A phenylalanine on a helix of NusB, a bacterial transcription antitermination protein, offers its ring to two helices of a 79-residue minibinder at once. Every structure and every effect on binding described here comes from computation, not from experiment.

Target sequence: MSTKKSVFTDDPRHIARRVALATLFSWGFLSQNLDECQQYAESVIEAKDYDIDLAKFLIKGVTENIDTLDGFVGYVAREYPVEQMAKVDLIATRIALFEVMIAKNSPLKVAVDEAVLLAKEFGGDGSGKFVNGVLGSIAKLLNLG

Starting binder: MSDKKIEEALKELLEYLEEKYGRKVKLFRLLFYYMLKKLDNSDSSPEEKKKILRELIEELIKQGFGDDSEIQKLYKEFK

A model of the two together, with the target as the first chain:
């Protein structure tokens, strides 16, 4: 199957986003030390030769800006309070929003594509569609694209 | 519920999820490692461990596993 190609030969920046999502998932669930969460995330997803600085940047950026990021999500996803969203979908969306709106380190299309890939890998059926829809709605509302 | 019974429930749930759903539950495997580590930590109360297990089951339901009869059975047990 293609898992080895996508996990071990992918762009180091994509792997960094995979590590960031897995770290934030466990941290938000278990309230553990972020460095410990990242070490376990690296082991579970078998992350090697990735952009460690980008991963730490995303992890810190999301954790420090959660209220702002969730505010954008909650505004467009009015049927579902943020607390009721699947955590994978929410975290993938948070990473994309942080990169586009706060860090401004990624074009909108790249950030959306990356978030959809994360949602497809780690989320449930329909997570990719959901994340794409939420980010599209936010982009239209805020005239980002 | 005792630490031993919580630990057994976690191991059985992990085995069940990996067998039935494979890679779709990879991040839950990460949480199981943390839960098992917390069960070895004498500072965490059984009530805290039960709460985390309940939240894990709730997250499984949010991610689309709510129609699974074994997950619903565990949800009722740990609710």
């Amino acid at each position: 199957m293609s898992t080895k190609k996508s996990v071990f030969t992918d762009d180091p920046r994509h792997i960094a986003r995979r590590v960031a999502l897995a770290t934030l998932f466990s941290w938000g669930f278990l309230s553990q030390n972020l460095d410990e969460c990242q070490q376990y995330a690296e082991s579970v997803i078998e992350a090697k030769d990735y952009d460690i600085d980008l991963a730490k940047f995303l992890i810190k950026g999301v954790t420090e800006n959660i209220d702002t990021l969730d505010g954008f999500v909650g505004y467009v996803a009015r049927e579902y309070p943020v607390e009721q969203m699947a955590k994978v979908d929410l975290i993938a969306t948070r990473i994309a929003l942080f990169e586009v709106m706060i860090a401004k380190n990624s074009p909108l299309k790249v950030a959306v594509d990356e978030a959809v890939l994360l949602a497809k890998e780690f989320g449930g059926d329909g997570s990719g569609k959901f994340v794409n829809g939420v980010l599209g709605s936010i982009a239209k509302l805020l005239n980002l694209g | 519920m005792s630490d031993k019974k919580i630990e057994e429930a976690l191991k059985e749930l992990l085995e069940y999820l990996e067998e039935k759903y494979g890679r779709k539950v990879k991040l839950f495997r990460l949480l199981f490692y943390y839960m098992l580590k917390k069960l070895d930590n004498s500072d965490s109360s059984p009530e805290e461990k039960k709460k985390i297990l309940r939240e894990l089951i709730e997250e499984l339901i949010k991610q689309g596993f709510g129609d699974d009869s074994e997950i619903q059975k565990l949800y009722k047990e740990f609710k």

That residue is the target's Phe29, one turn from Phe25. The binder's second and third helices lie across both rings and reach the more polar surface on either side. Each mutant is made from the best design so far and compared with it.

Binder Lys24 forms a salt bridge with target Asp125, while binder Lys62 hydrogen-bonds to the backbone of target Glu83 and touches Gln84 and Ala86. Is K24W with K62S affinity-enhancing, affinity-reducing or affinity-neutral?

Prediction: Affinity-reducing. No reliable binding arrangement emerges, perhaps because neither replacement offers lysine's long, charged reach.

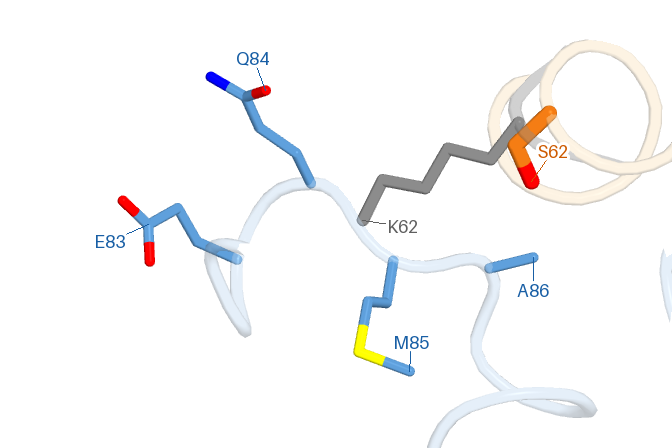
K62S is shown near target Glu83, Gln84 and Ala86, with the old side chain gray, the new one orange and target residues blue. Dashes in these pictures mark polar contacts in a single prediction; the text counts only contacts that most of the models share.

Binder Leu30 rests against target Ala22, Ser26, Tyr40, Ala41 and Val44. Binder Glu59 meets target Phe25, Phe29, Ala86 and Lys87, bonding to the Lys87 backbone. Is L30I with E59D harmful or helpful?

Prediction: Neither, apparently. Ile30 lets go of target Ser26 and Tyr40, and Asp59 of Phe25 and Ala86, but the backbone bond survives. The lost contacts seem dispensable, and the starting design stays.

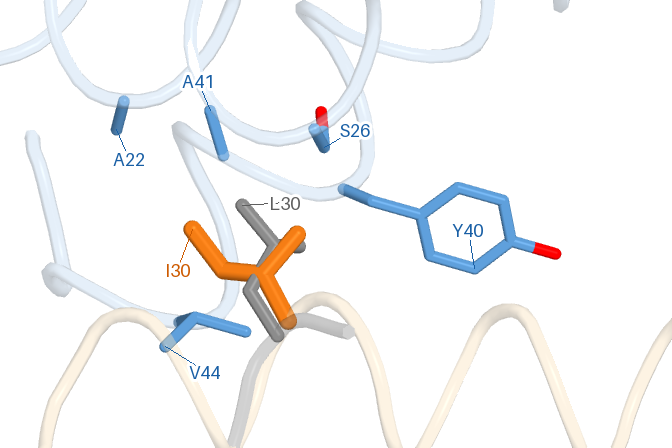
L30I is shown among target Ala22, Ser26, Tyr40, Ala41 and Val44.

One turn beyond binder Leu30, Tyr34 lies against target Leu30, Gln32, Glu36 and Tyr40. With L30D and Y34R, would the binder hold on more firmly?

Prediction: Yes, more firmly, and both substitutions are carried forward. Asp30 touches only target Val44, while Arg34 stays against target Leu30 and Tyr40 and adds hydrogen bonds to Ser26 and Gln32. Arginine's nonpolar stem and polar tip plausibly suit this mixed surface, though either substitution could be responsible.

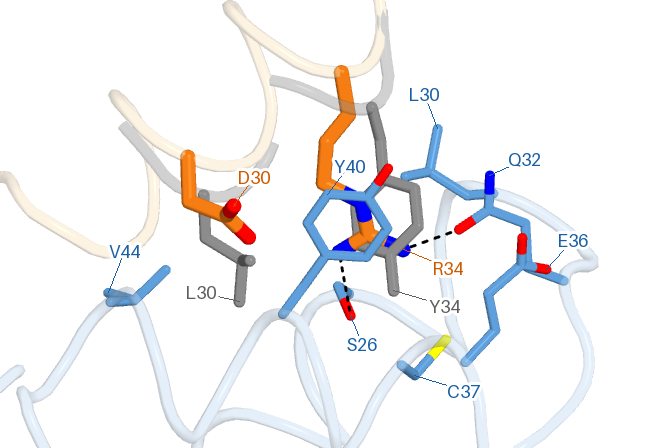
Y34R and L30D are shown with target Ser26, Leu30, Gln32, Tyr40 and Val44.

Binder Arg34 now bonds to target Ser26 and Gln32, whereas binder Lys37 has no lasting contact. What happens to binding in the R34F, K37E mutant?

Prediction: It likely goes down. Phe34 still covers target Leu30 and Tyr40 but cannot make arginine's hydrogen bonds. A new salt bridge from binder Lys38 to target Glu36 seems not to compensate.

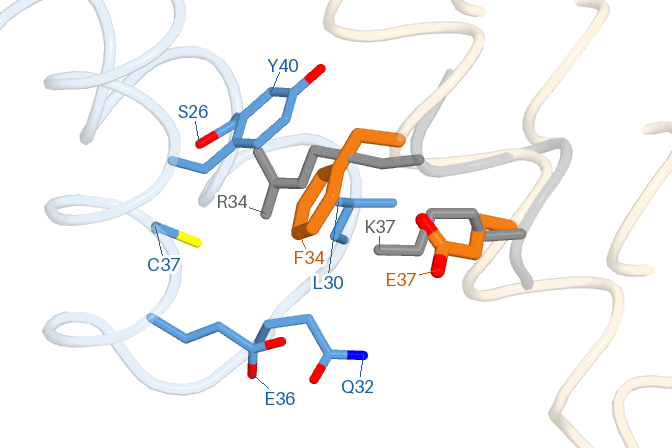
R34F and K37E are shown with target Ser26, Gln32, Glu36 and Tyr40.

Binder Leu31 sits against target Phe25, Ser26, Phe29 and Leu30, and binder Lys38 just grazes that leucine. Does L31T with K38L strengthen or weaken the complex?

Prediction: It strengthens the modelled complex, and both are kept. Thr31 retains the same partners, Leu38 settles against target Leu30 and Gln32, and binder Lys24 now bonds to the target backbone at Lys120 and Gly123. These gains may outweigh losses that include Arg34's bond to target Ser26.

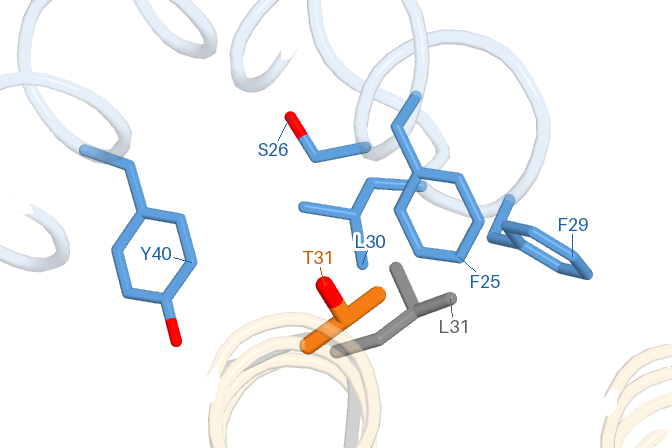
L31T is shown against target Phe25, Ser26, Phe29 and Leu30.

Binder Glu59 touches target Phe29 and bonds to the Lys87 backbone. Binder Gln63 fits against target Ala86, Val88 and Gly123 and hydrogen-bonds to Asp89 and Ser127. Is it true that E59G with Q63A would leave binding unaffected?

Prediction: No, binding would drop sharply, with no dependable placement of the binder. Both polar side chains are gone, and glycine may also loosen the third helix.

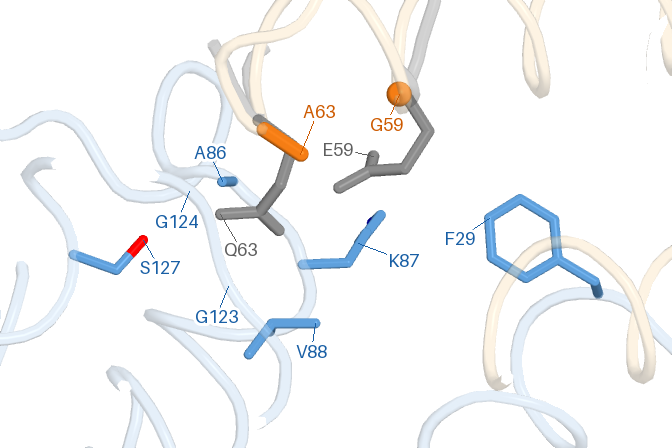
Q63A and E59G are shown with target Phe29, Lys87, Val88 and Ser127.

Binder Phe28 touches target Phe25 and Val88, Asp30 touches target Val44 and makes a backbone hydrogen bond with Tyr40, and Leu38 covers target Leu30 and Gln32. How should F28W, D30P and L38A together be categorised?

Prediction: Strongly affinity-reducing. Trp28 keeps only target Phe25, Pro30 lies on target Tyr40 and Val44, and Ala38 falls out of contact. Proline probably distorts the second helix, which could explain why binder Lys24 also loses its bonds.

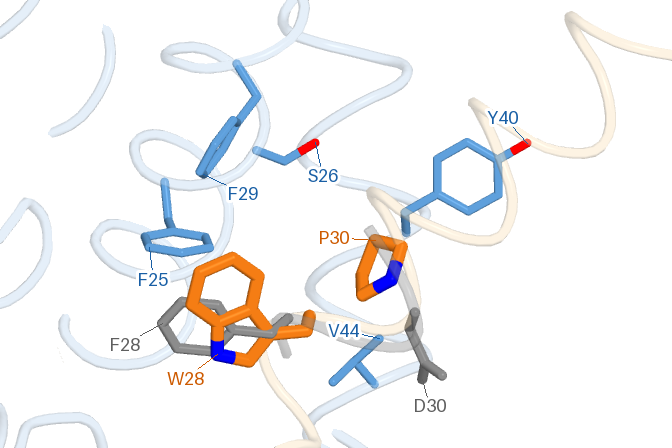
D30P and F28W are shown near target Phe25, Tyr40 and Val44, with the old binder laid onto the new pose.

Binder Leu38 lies on target Leu30 and Gln32, and binder Gln63 bonds to target Asp89 and Ser127. Is L38R with Q63K harmful or helpful?

Prediction: Very harmful, apparently. The complex is too uncertain to read contacts from. One possibility is that lysine, which can only donate hydrogen bonds, cannot stand in for glutamine's amide.

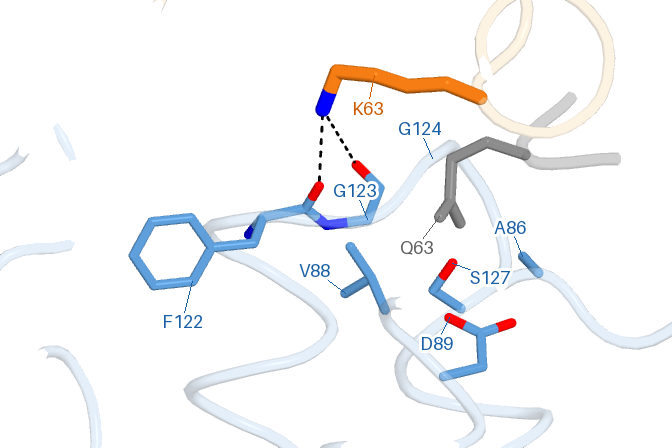
Q63K is shown among target Ala86, Val88, Asp89 and Ser127.

Binder Asp30 meets target Tyr40 and Val44, while its neighbour Thr31 meets target Phe25, Ser26, Phe29 and Leu30. Would D30P with T31S give a firmer hold?

Prediction: No, a far weaker one, with no convincing docked arrangement. Both mutants carrying Pro30 fare badly, consistent with a disturbed helix, although losing threonine's methyl group may contribute here.

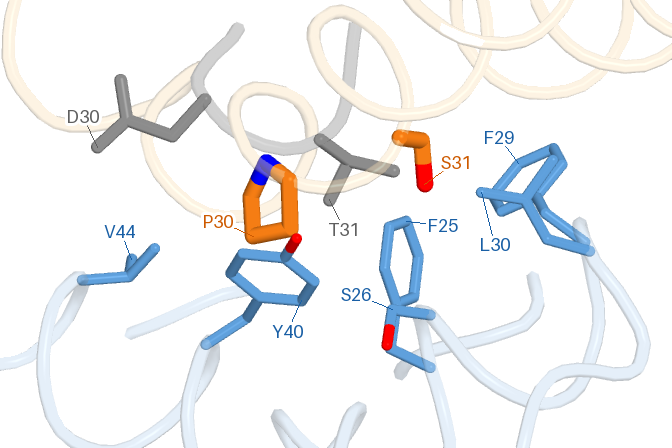
T31S and D30P are shown with target Phe25, Phe29, Tyr40 and Val44.

Binder Lys24 bonds to the target backbone at Lys120 and Gly123, Phe28 touches target Phe25 and Val88, and Glu59 reaches target Phe29 and Lys87. What happens to binding with K24A, F28Y and E59S?

Prediction: It likely goes down. Ala24 touches target Phe122 instead, Tyr28 keeps only target Phe25, and Ser59 scarcely reaches its partners. Losing hydrogen bonds to the target backbone from both helices is a plausible cause.

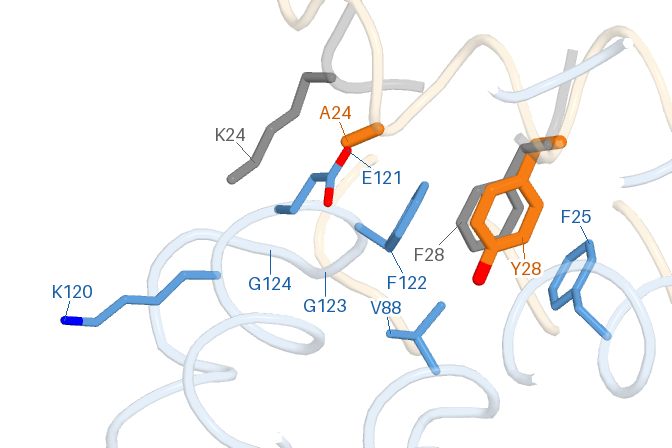
K24A and F28Y are shown with target Phe25, Val88, Lys120 and Phe122.

On the binder, Arg34 bonds to target Gln32, Glu59 to the backbone of target Lys87, and Gln63 to target Asp89 and Ser127. Do R34Q, E59Q and Q63E strengthen or weaken the complex?

Prediction: They weaken it greatly. Gln59 preserves the old contacts, but Gln34 loses the bond to target Gln32. Glu63 finds new backbone bonds at target Val88 and Gly124, yet brings its negative charge close to Asp89, and that repulsion may cost more than they supply.

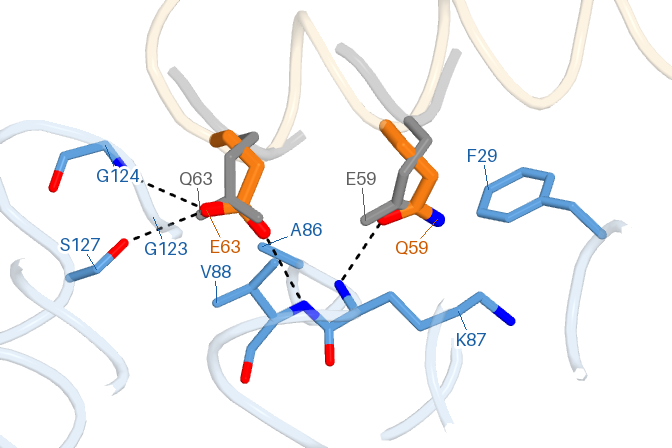
Q63E and E59Q are shown with target Phe29, Lys87, Val88, Gly124 and Ser127.

Binder Lys26 leans on target Val44, and binder Arg34 spans target Leu30, Gln32 and Tyr40. Is it true that K26A with R34K would leave binding unaffected?

Prediction: No, binding would drop. Ala26 hardly reaches target Val44, and Lys34 keeps the packing but misses the bond to target Gln32. Positive charge alone may not suffice at position 34, though the smaller residue at 26 could matter too.

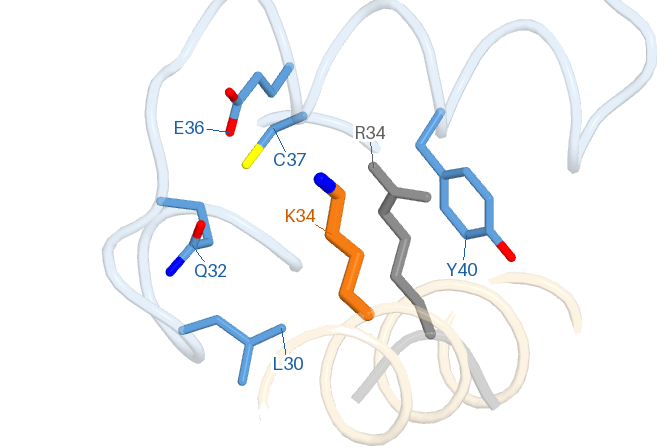
R34K is shown beside target Leu30, Gln32 and Tyr40.

Binder Leu27 nestles among target Ala22, Phe25 and Phe122, while binder Lys62 and Gln63 bond to the target stretch from Glu83 to Asp89. Are L27V, K62P and Q63R together affinity-enhancing, affinity-reducing or affinity-neutral?

Prediction: Strongly affinity-reducing, and no trustworthy complex forms. Valine may underfill the hydrophobic patch, proline may bend the helix, and arginine may be too bulky, but their effects cannot be separated.

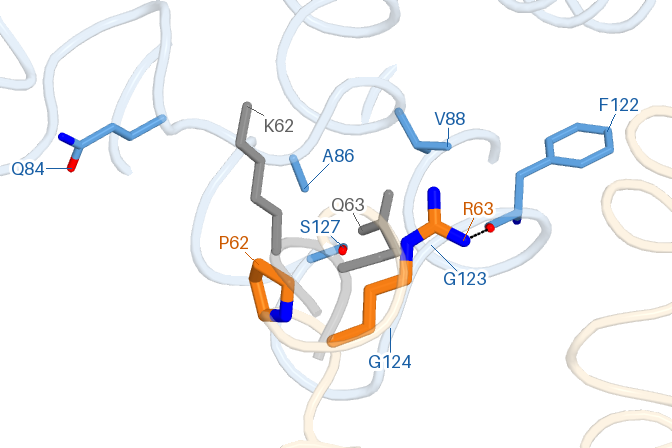
Q63R and K62P are shown with target Gln84, Ala86, Val88 and Ser127.

Binder Lys24 bonds to the target backbone at Lys120 and Gly123, and binder Arg34 to target Gln32. Is K24Q with R34Q harmful or helpful?

Prediction: Harmful, apparently. Gln24 bonds to target Asp125 instead, and Gln34 merely rests on target Leu30 and Tyr40. The shorter, neutral side chains seem unable to reproduce the original hydrogen bonds.

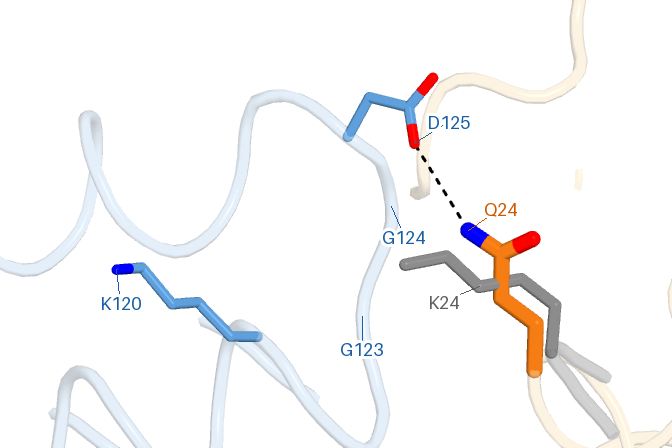
K24Q is shown with target Lys120, Gly123, Gly124 and Asp125.

Binder Lys24 and Glu59 both bond to the target backbone, whereas binder Glu55 has no consistent partner. With K24L, E55D and E59H, would the binder hold on more firmly?

Prediction: No, far less firmly, and its position is uncertain. Leucine cannot make lysine's hydrogen bonds, and histidine's ring may fit poorly between target Phe29 and Lys87.

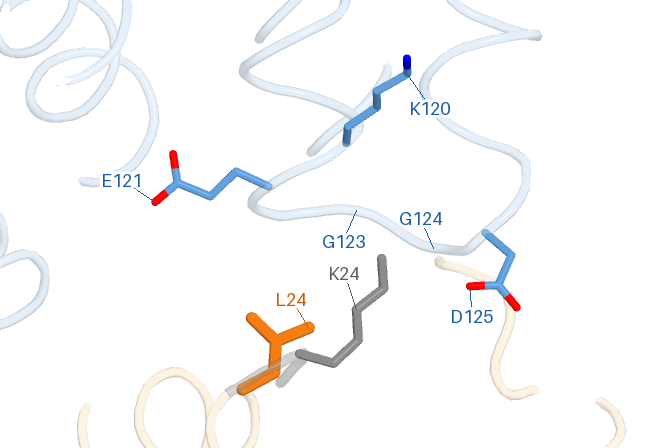
K24L is shown near target Lys120, Gly123 and Asp125, with the mutant laid onto the earlier design's pose.

Binder Leu38 covers target Leu30 and Gln32, and binder Lys62 engages target Glu83, Gln84 and Ala86. What happens to binding in the L38V, K62P mutant?

Prediction: It likely falls a long way. Val38 keeps only target Leu30, and Pro62 only target Ala86. The lost bond to the target's Glu83 backbone and strain from proline are both plausible causes.

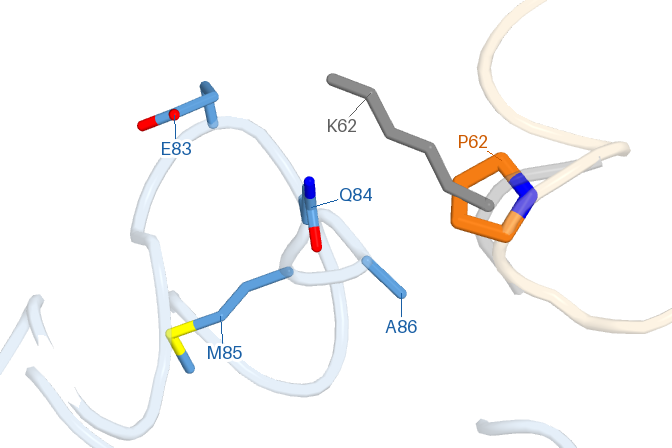
K62P is shown beside target Glu83, Gln84, Met85 and Ala86.

Binder Leu27 sits on target Ala22, Phe25 and Phe122, Glu59 meets target Phe29 and Lys87, and Gln63 bonds to target Asp89 and Ser127. Do L27Q, E59D and Q63T strengthen or weaken the complex?

Prediction: They weaken it greatly. Gln27 retains only target Phe25, and Thr63 only target Gly123. Since Asp59 keeps its contacts and is tolerated in an earlier mutant, the other two are the likelier causes: one puts a polar group on a greasy patch, and the other seems too short.

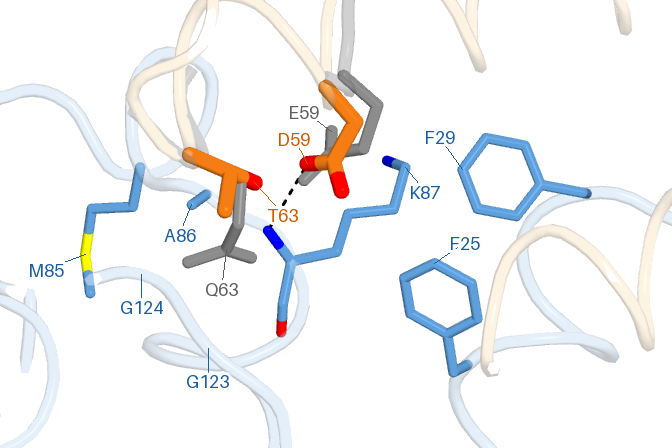
Q63T and E59D are shown with target Phe29, Ala86, Lys87 and Gly123.

Binder Lys26 touches target Val44, Glu55 lacks a steady partner, and Glu59 meets target Phe29 and Lys87. Is it true that K26I, E55A and E59D would leave binding unaffected?

Prediction: No, binding would rise greatly, and all three are kept. Ile26 bridges target Val44 and Phe122, Ala55 rests on target Phe29, and Asp59 adds target Ala86 while keeping its backbone bond. Binder Leu56 also reaches target Phe25, and binder Arg23 bonds to the Val44 backbone. Replacing charges beside hydrophobic residues probably allows a closer fit, though no single substitution can be credited.

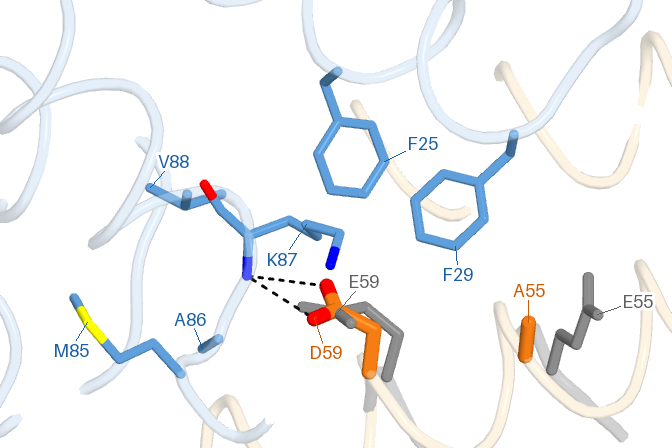
E59D and E55A are shown with target Phe25, Phe29, Ala86 and Lys87.

The best design overall carries K26I, L30D, L31T, Y34R, K38L, E55A and E59D. Its interface is modelled with confidence, and it is predicted to bind far better than the starting binder.

Final binder: MSDKKIEEALKELLEYLEEKYGRKVILFRDTFYRMLKLLDNSDSSPEEKKKILRALIEDLIKQGFGDDSEIQKLYKEFK

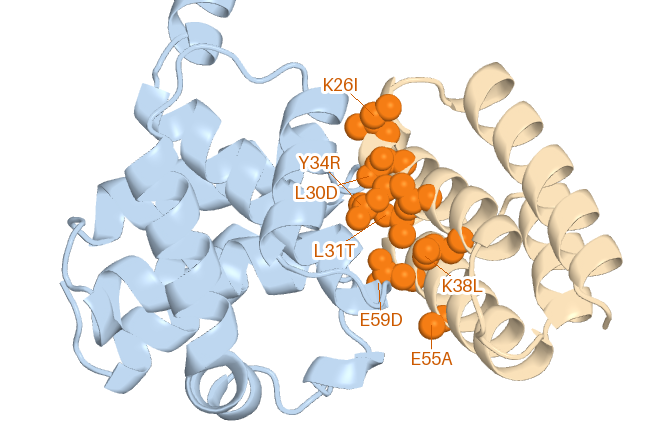
The whole final complex is shown with the target pale blue, the binder pale orange and the side chains that differ from the start as orange spheres.

What does this target want from a binder? Because every mutant combines substitutions, the preferences at single positions are inferences. The predictions favor nonpolar cover for the target's Phe25, Phe29, Val44 and Phe122, supplied by binder Ile26, Leu27, Phe28, Ile52, Ala55 and Leu56, with Thr31 fitting alongside.

Around that centre, they favor polar side chains of suitable reach: Lys24 for the target backbone at Lys120 and Gly123, Arg34 for target Ser26 and Gln32, Asp59 or Glu59 for the backbone of target Lys87, Lys62 for that of target Glu83, and a neutral Gln63 for target Asp89 and Ser127. They disfavor proline at binder positions 30 and 62, a smaller or polar residue at 27, very short side chains at 59, and replacement of Lys24, Arg34 or Gln63, even by a close chemical relative.